Designing a nanobody against Enterococcus MoaE

The binder covers a mostly helical surface of the molybdenum cofactor biosynthesis protein MoaE from Enterococcus. One helix presents a run of charged side chains and ends in a polar loop, and a second helix alongside it adds small nonpolar residues and a tyrosine.

Target sequence: MANIRLQKEPIDIATESDRLRSPFVGGIVTFSGTVREWTGDQQTAAIDYTAYEGMAQKEMQRLVEEIQTKQLSITLIHRIGRLQPMETAVFIGVAAPHRQAAFVACEYIIDRLKERVPIWKKEIAPNLAQEDI

Starting nanobody (VHH): QVQLQESGGGLVQAGGSLRLSCAASGSNISRRFIGWYRQAPGKEREQVAGIFKDVLTDYADSVKGRFTISRDNDTVYLQMNSLKPEDTAVYYCAARGPSPERGGPVEYYWGQGTQVTVSS

Folding the sequences together gives this model.
């Protein structure tokens, strides 16, 4: 069972996490990739995520299919558009009967997502209004 | 490229046991989901069991409790116990791998198959 999508709206992590519960699940592993404002001394005011949405959706479905089994419930949601600091850009939830399978599958998904899916980010620096001369 | 070689098939009486082996080689084989599949005459090929690393396993309902998949490095095993005549089939090992083209179906890399025959 898999819930895989691109989304412009903020991700409702509490709802998505609750949807992974079932009488057969004994472990839920989640990963949230968030926008950092500070990387060392560098400040990020926002991040613009763009995608070739049809292909990105298909690649997200393909990478999940590579690891999917009957015992896993998988949610993979990536945001597109402009995100502010501390917003969640990607949510991955994996529910399994036991935690080891959930950890293994979650790690597989995030690593392949970063490698293969055509989603681009552009970090937006804080800019002051500038007068041209 | 991924290459898979099955072995261990044969003739066995009902109630007996066999152990199939799949020697896998190729790029990123340790990071691929590897499964056992079977095809009986006149039927479609079906997944029997699958494994990712040594912890994530999957079984068809028809074999659960009788078959055990396991992995030692690049070799995947299928221990088949309490065999029944309906388990008679050609058994294939396959790896699920990334497609070389975006947007296509998940690609499978297949072995040649090994015959398992269970007599009454």
């Amino acid at each position: 069972m898999a819930n895989i999508r691109l989304q412009k709206e903020p991700i409702d992590i509490a709802t998505e996490s609750d949807r992974l519960r079932s009488p057969f699940v004994g472990g839920i592993v989640t990963f949230s990739g968030t926008v950092r404002e500070w990387t060392g001394d560098q400040q990020t005011a926002a991040i613009d995520y763009t995608a070739y949405e049809g292909m990105a959706q298909k690649e997200m479905q393909r990478l999940v299919e590579e690891i999917q089994t009957k015992q896993l419930s998988i949610t993979l949601i990536h945001r597109i558009g402009r995100l502010q600091p501390m917003e969640t850009a990607v949510f991955i939830g994996v529910a399994a009967p036991h935690r080891q399978a959930a950890f293994v599958a979650c790690e597989y998904i995030i690593d392949r997502l970063k490698e293969r899916v055509p989603i681009w980010k552009k970090e937006i620096a804080p800019n002051l209004a500038q007068e041209d001369i | 490229q991924v290459q898979l070689q099955e072995s261990g098939g044969g003739l066995v009486q009902a109630g007996g046991s066999l152990r199939l082996s799949c020697a896998a080689s190729g790029s990123n084989i340790s990071r691929r989901f590897i499964g056992w599949y079977r095809q009986a005459p006149g039927k479609e090929r079906e997944q029997v069991a699958g494994i990712f690393k040594d912890v994530l396993t999957d079984y068809a309902d028809s074999v659960k409790g009788r078959f055990t998949i396991s992995r030692d490095n690049d070799t995947v095993y299928l221990q088949m116990n309490s065999l029944k005549p309906e388990d008679t089939a050609v058994y294939y090992c396959a790896a699920r791998g990334p497609s070389p083209e975006r947007g296509g179906p998940v690609e499978y890399y297949w072995g040649q198959g090994t015959q398992v025959t269970v007599s009454s």

Every structure and outcome here is a computed prediction, and none rests on a binding measurement. Residues are numbered sequentially along each chain, not by an antibody scheme. All edits are to the binder, and each design is built from and compared with the working design, meaning the best so far.

1. The edits are R31→D in CDR1 and R102→L in CDR3. The first arginine only grazes target Y108, and the second lies loosely near target M55, E59, R62, R116 and P118. This design ranks higher and becomes the working design. Binder D31 forms a salt bridge with target R112, while binder L102 settles against target M55, E59 and P118. Both edits remove positive charge near target arginines, and leucine suits methionine and proline neighbours, so either or both could explain the gain.

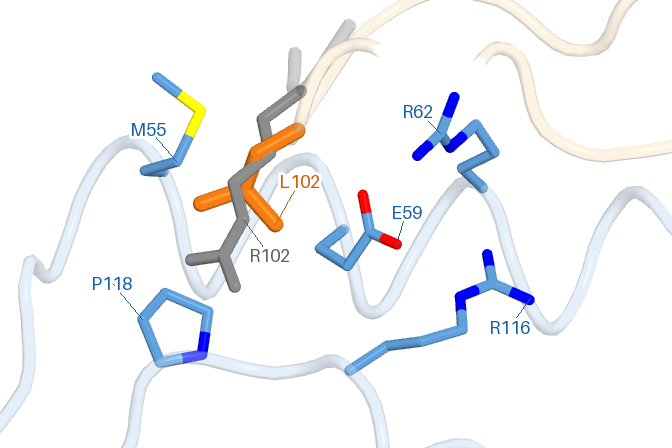
R102→L near target M55, E59, R62, R116 and P118, with the old side chain gray, the new one orange and target residues blue. In every panel, a dashed line is a polar contact in that particular model; some don't hold up in repeat predictions, and the text doesn't count them.

2. F52→Y in CDR2 is paired with G104→S in CDR3. The phenylalanine rests on target I67, V104 and Y108, and the glycine's backbone hydrogen-bonds to target R62. The ranking is about level, so the working design stays. Tyrosine keeps the ring's contacts, but the serine hardly reaches target R62, and binder S99 also loses a hydrogen bond to that arginine. The losses are either cheap or offset by the tyrosine.

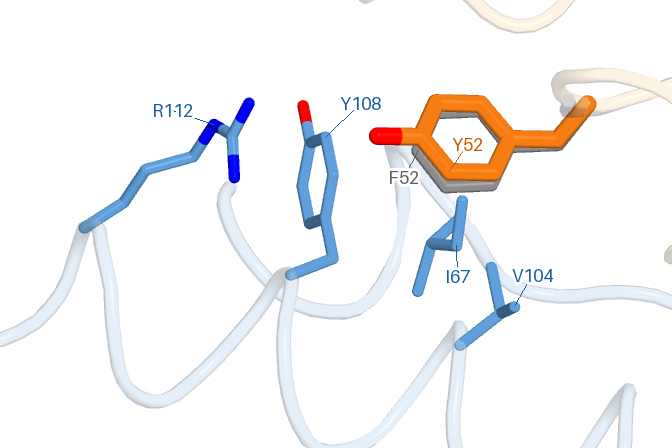
F52→Y with target I67, V104, Y108 and R112.

3. Both R96→L and G104→Q fall in CDR3. The arginine hydrogen-bonds to the backbone of target E65 and Q68 and leans on E66, while the glycine bonds to target R62. The result ranks far lower, with no reliable pose. Leucine cannot donate hydrogen bonds to the carbonyls at the end of the target helix, which is a plausible cause, though glutamine may also crowd the binder loop.

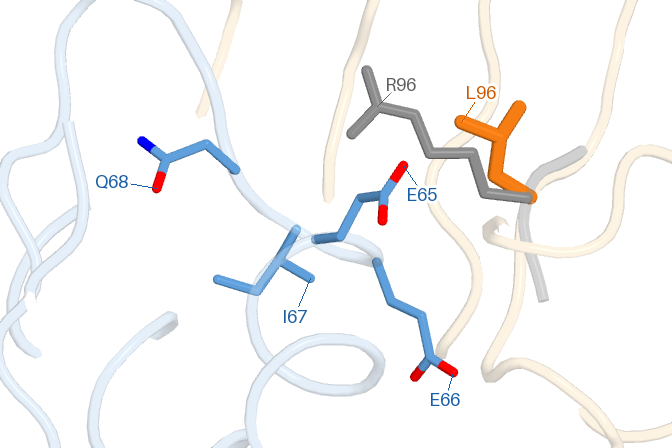
R96→L, overlaid on the earlier design's pose, with target E65, E66, I67 and Q68.

4. Here F52→Y comes with G97→L in CDR3. The ring sits on target I67, V104 and Y108, and the glycine just brushes target E66. Ranking higher, this becomes the working design. The tyrosine has the same partners, and the leucine makes no lasting target contact. Binder P98 gains packing on target R62, and binder L56 replaces K53 against target V104. Leucine might steady CDR3, but the contacts do not clearly explain the gain.

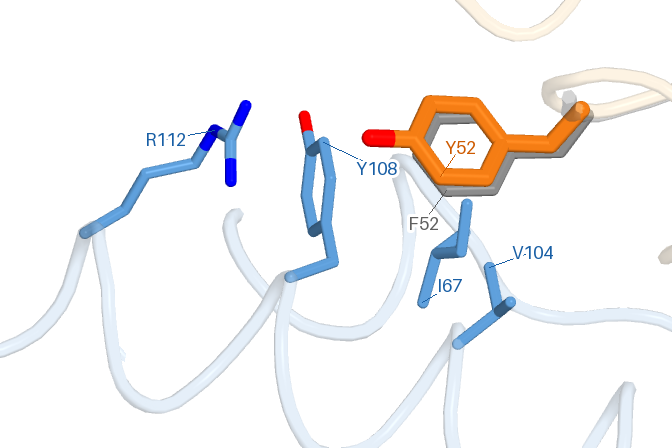
F52→Y beside target I67, V104, Y108 and R112.

5. This design combines Y52→F, V55→Q and L102→R. The tyrosine covers target I67, V104 and Y108, the CDR2 valine meets target Q100 and V104, and the leucine lies on target M55, E59 and P118. It ranks much lower. Binder F52 and R102 keep those contacts, but the glutamine only skims target Q100 and A101, and binder P98 leaves target R62 and E66. Lost nonpolar packing and the return of positive charge are both reasonable suspects.

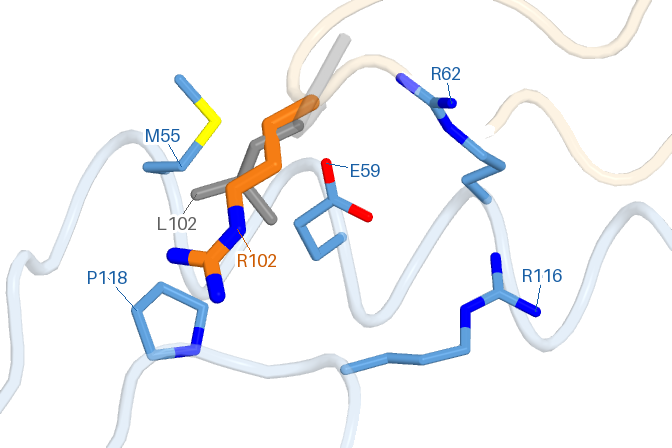
L102→R with target M55, E59, R62, R116 and P118.

6. D31→Y is made together with D58→M in CDR2. The first aspartate pairs with target R112, and the second touches target T69 and K70 and hydrogen-bonds to the K70 backbone. The design falls far lower in rank and has no dependable placement. Each edit removes an acid beside a basic target residue and adds bulk, so their effects cannot be separated.

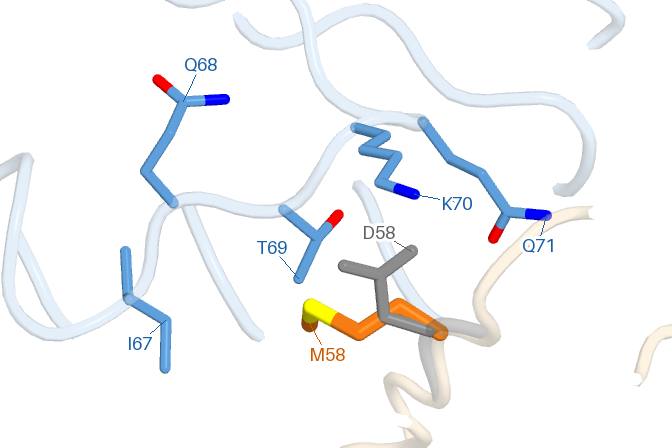
D58→M, overlaid on the earlier design's pose, beside target residues I67 through K70 and Q71.

7. Y52→F, D54→T and D58→G all lie in CDR2. The tyrosine contacts target I67, V104 and Y108, binder D54 has no consistent partner, and binder D58 holds target T69 and K70. The combination ranks higher and is the new working design. Phenylalanine keeps the ring's contacts, threonine stays off the target, and glycine only grazes target T69 and Q71. However, the backbone of binder Y59 now hydrogen-bonds to target Q71, binder F33 reaches target I67, and binder K53 returns to target V104. Removing the side chain at binder position 58 may let this strand sit closer, outweighing the bonds lost to target K70 and E66.

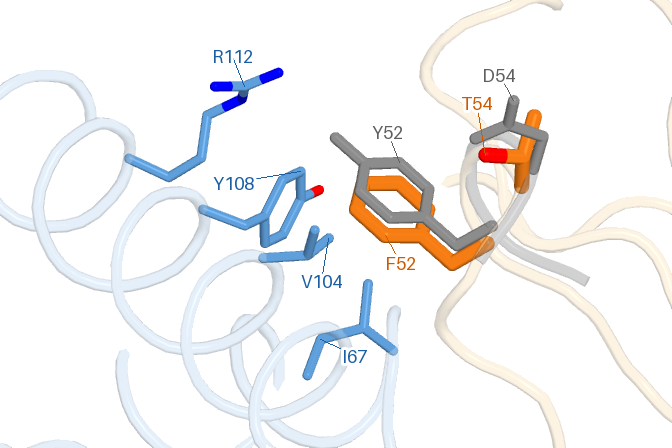
Y52→F and D54→T with target I67, V104, Y108 and R112.

8. Next are D31→E, F33→L and V55→H. The aspartate bridges to target R112, the CDR1 phenylalanine lies on target I67 and T69, and the valine touches target Q100 and V104. This ranks far lower, and the pose becomes uncertain. Glutamate preserves the charge, so the trouble may be its longer reach, the missing ring or a bulky, polar histidine in the valine's place.

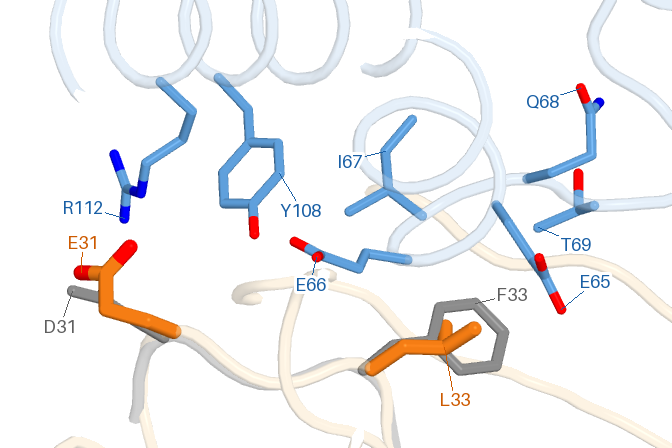
F33→L and D31→E, overlaid on the earlier design's pose, with target residues including I67, T69, Y108 and R112.

9. D31→G, F52→G and Y59→S act on the salt bridge to target R112, the ring over target I67, V104 and Y108, and the residue whose backbone bonds to target Q71. A much lower rank follows, without a credible pose. The glycines remove both a charge pair and a large nonpolar surface, which probably leaves too little to position the binder.

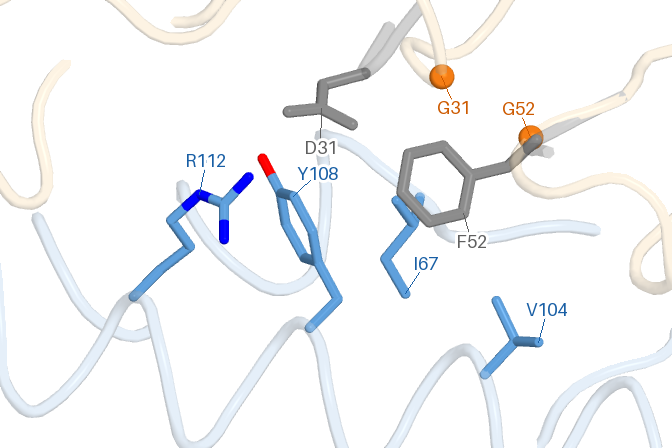
F52→G and D31→G, overlaid on the earlier design's pose, with target I67, V104, Y108 and R112.

10. The edits are L56→M in CDR2 and E101→W in CDR3. The leucine nestles among target I67, L72, A101, V104 and A105, and the glutamate's backbone bonds to target R62. The design ranks far lower. Tryptophan keeps the backbone bond and methionine most of the packing, but binder positions 53, 55 and 56 all lose target V104. A poorer fit there may be responsible, as may the loss of an acid near target R62.

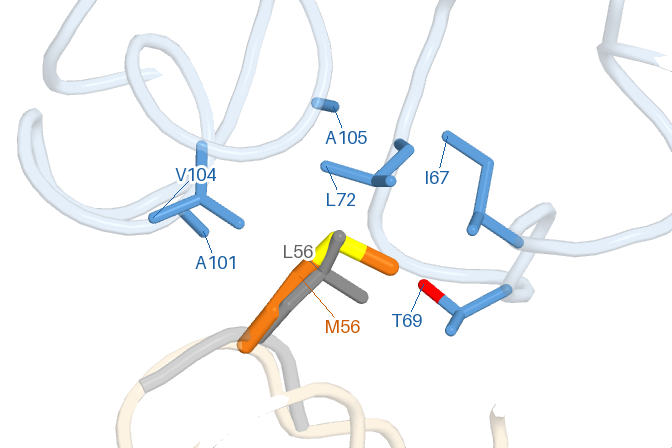
L56→M among target I67, T69, L72, A101, V104 and A105.

11. Y59→V and G103→A change residues that hydrogen-bond through their backbones, to target Q71 and target E59 respectively. The pair ranks much lower and cannot be placed with any certainty. Such bonds could in principle survive a side-chain swap, so the cause may be local shape, for instance a CDR3 turn that needs glycine.

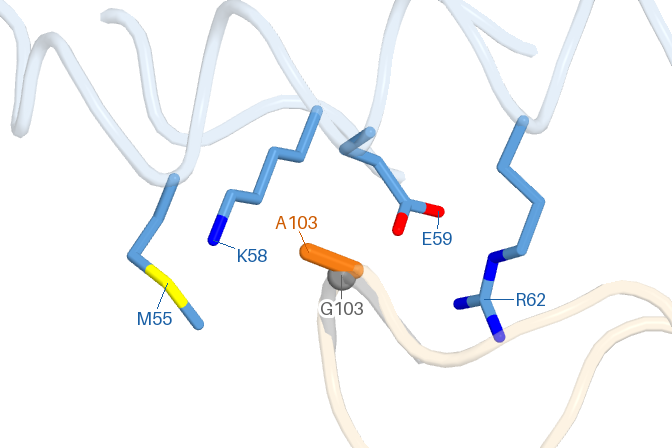
G103→A near target M55, K58, E59 and R62.

12. In CDR3, S99→G joins L102→Y. The serine bonds to target R62 through both side chain and backbone, and the leucine rests on target M55, E59 and P118. Its rank is far lower. Glycine retains only the backbone bond. Tyrosine keeps target M55 and P118 and bonds to the backbone of target R116, but leaves E59. The new bond apparently fails to offset a looser hold on the charged helix.

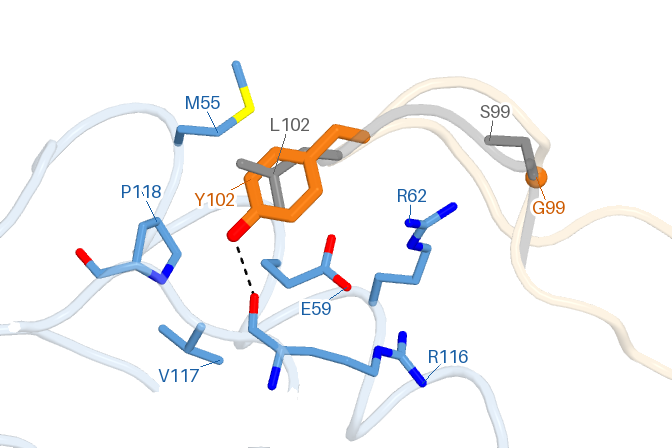
L102→Y and S99→G with target residues including M55, E59, R62, R116 and P118.

13. G58→Y and G104→V replace a glycine that skims target T69 and Q71 and another whose backbone bonds to target R62. This one ranks lower. Tyrosine packs against target T69, K70 and Q71, and valine keeps the backbone bond. Yet binder Y59 loses its bond to target Q71, binder S99 its side-chain bond to target R62, and binder L102 its contact with target P118. The added bulk seems to displace more useful contacts than it creates.

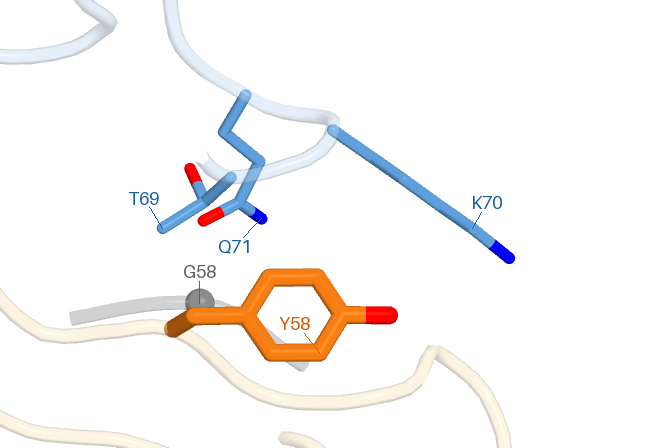
G58→Y beside target T69, K70 and Q71.

14. F52→W and L56→Y alter neighbours that share target I67 and V104, with the ring also on target Y108 and the leucine on target L72, A101 and A105. The design ranks far lower, and no trustworthy pose emerges. Both replacements are larger, so they probably overfill the space between the target helices.

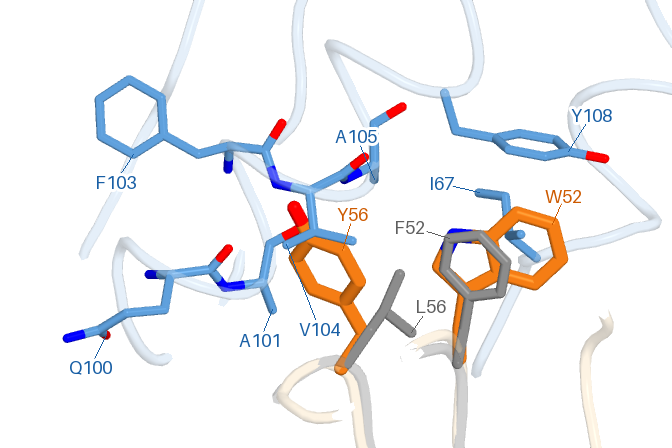
L56→Y and F52→W, overlaid on the earlier design's pose, with target residues including I67, A101, V104, A105 and Y108.

15. F52→Y, V55→I and L56→T reshape the CDR2 cluster around target V104, which also touches target I67, L72, Q100, A101, A105 and Y108. They leave the design ranked much lower, with its placement unresolved. Tyrosine was tolerated in designs 2 and 4, so suspicion falls more on the short, polar threonine or the longer isoleucine.

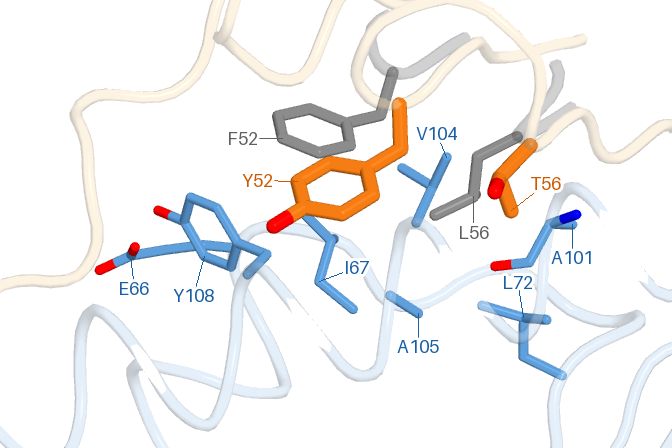
L56→T and F52→Y, overlaid on the earlier design's pose, with target residues including I67, L72, V104 and Y108.

16. F52→L is combined with S99→P. The ring lies on target I67, V104 and Y108, and the serine hydrogen-bonds to target R62. The outcome is a far lower rank. Leucine reaches the ring's partners, but proline merely packs on target R62, and binder P98 and E101 lose their contacts with it. Disruption around that arginine is the more visible explanation, though leucine may also cover its patch less well.

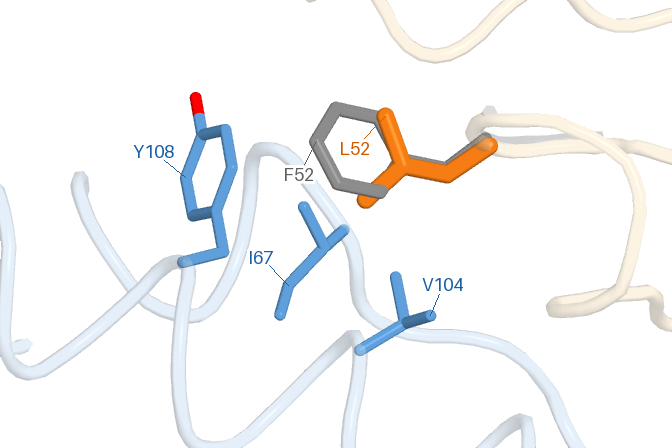
F52→L with target I67, V104 and Y108.

17. T57→I in CDR2 accompanies G103→V. The threonine lightly touches target T69 and Q71, and the glycine's backbone bonds to target E59. This design ranks much lower. Isoleucine remains marginal, while valine trades the bond for packing on target M55. Binder P98 and the S99 backbone also let go of target R62. Together with design 11, this suggests that a side chain at binder position 103 distorts the loop.

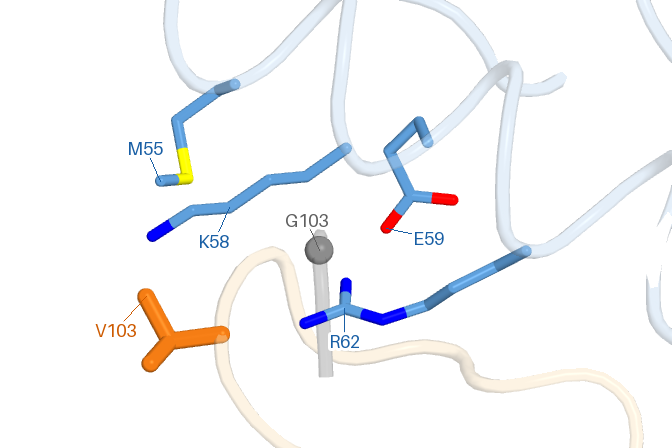
G103→V near target M55, K58, E59 and R62.

18. Y59→L, R96→H and S99→Y replace residues that hydrogen-bond to target Q71, to the backbone of target E65 and Q68, and to target R62, respectively. The design ranks far lower, with no convincing pose. Histidine lacks arginine's reach and tyrosine is much bulkier than serine, so CDR3 may lose its hold on the helix, although the leucine could contribute too.

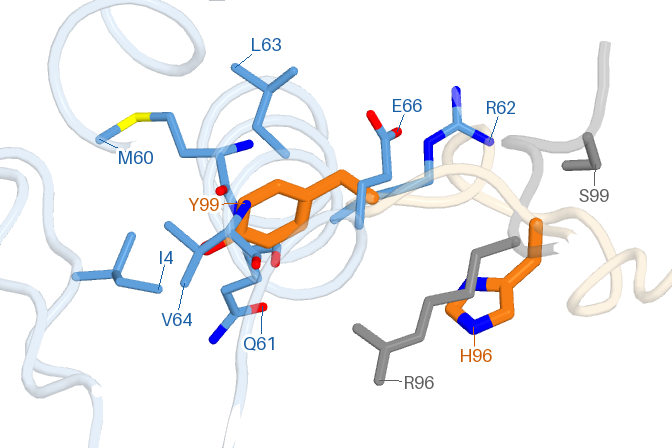
S99→Y and R96→H, overlaid on the earlier design's pose, with target residues including R62, V64 and E66.

The best overall is design 7, which carries R31→D, D54→T, D58→G, G97→L and R102→L. It ranks far higher than the start, and its interface is predicted with confidence.

Final sequence: QVQLQESGGGLVQAGGSLRLSCAASGSNISDRFIGWYRQAPGKEREQVAGIFKTVLTGYADSVKGRFTISRDNDTVYLQMNSLKPEDTAVYYCAARLPSPELGGPVEYYWGQGTQVTVSS

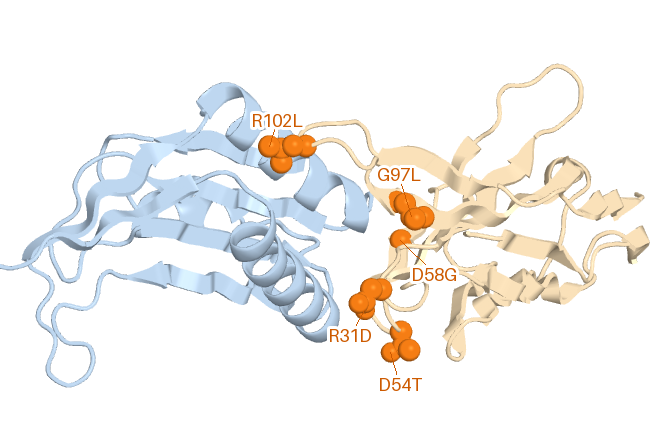
The whole final complex, with the target pale blue, the binder pale orange and side chains that differ from the start as orange spheres.

So what does this target want? Since edits always came in groups, the preferences at single positions are inferences. On the nonpolar patch around target I67, V104 and Y108, the predictions favor close-fitting hydrophobic side chains: phenylalanine or tyrosine at binder position 52, leucine at 56, valine at 55 and phenylalanine at 33.

Along the charged helix, they favor a CDR3 that surrounds target R62 with hydrogen bonds from its backbone and binder S99. Binder G103 holds target E59, and binder R96 reaches the target backbone at the end of the helix.

At the edges, the favored residues are aspartate at binder position 31 facing target R112, leucine at 102 on target M55 and P118, and glycine at 58, which may let the backbone of binder Y59 meet target Q71. Framework D61 on the binder also pairs with target K70.

The predictions argue against overfilling the nonpolar patch or making its partners polar, adding a side chain at binder position 103, and giving up binder D31, R96 or S99. Extra packing bought at the cost of the hydrogen bonds to target R62 and Q71 looks like a poor trade.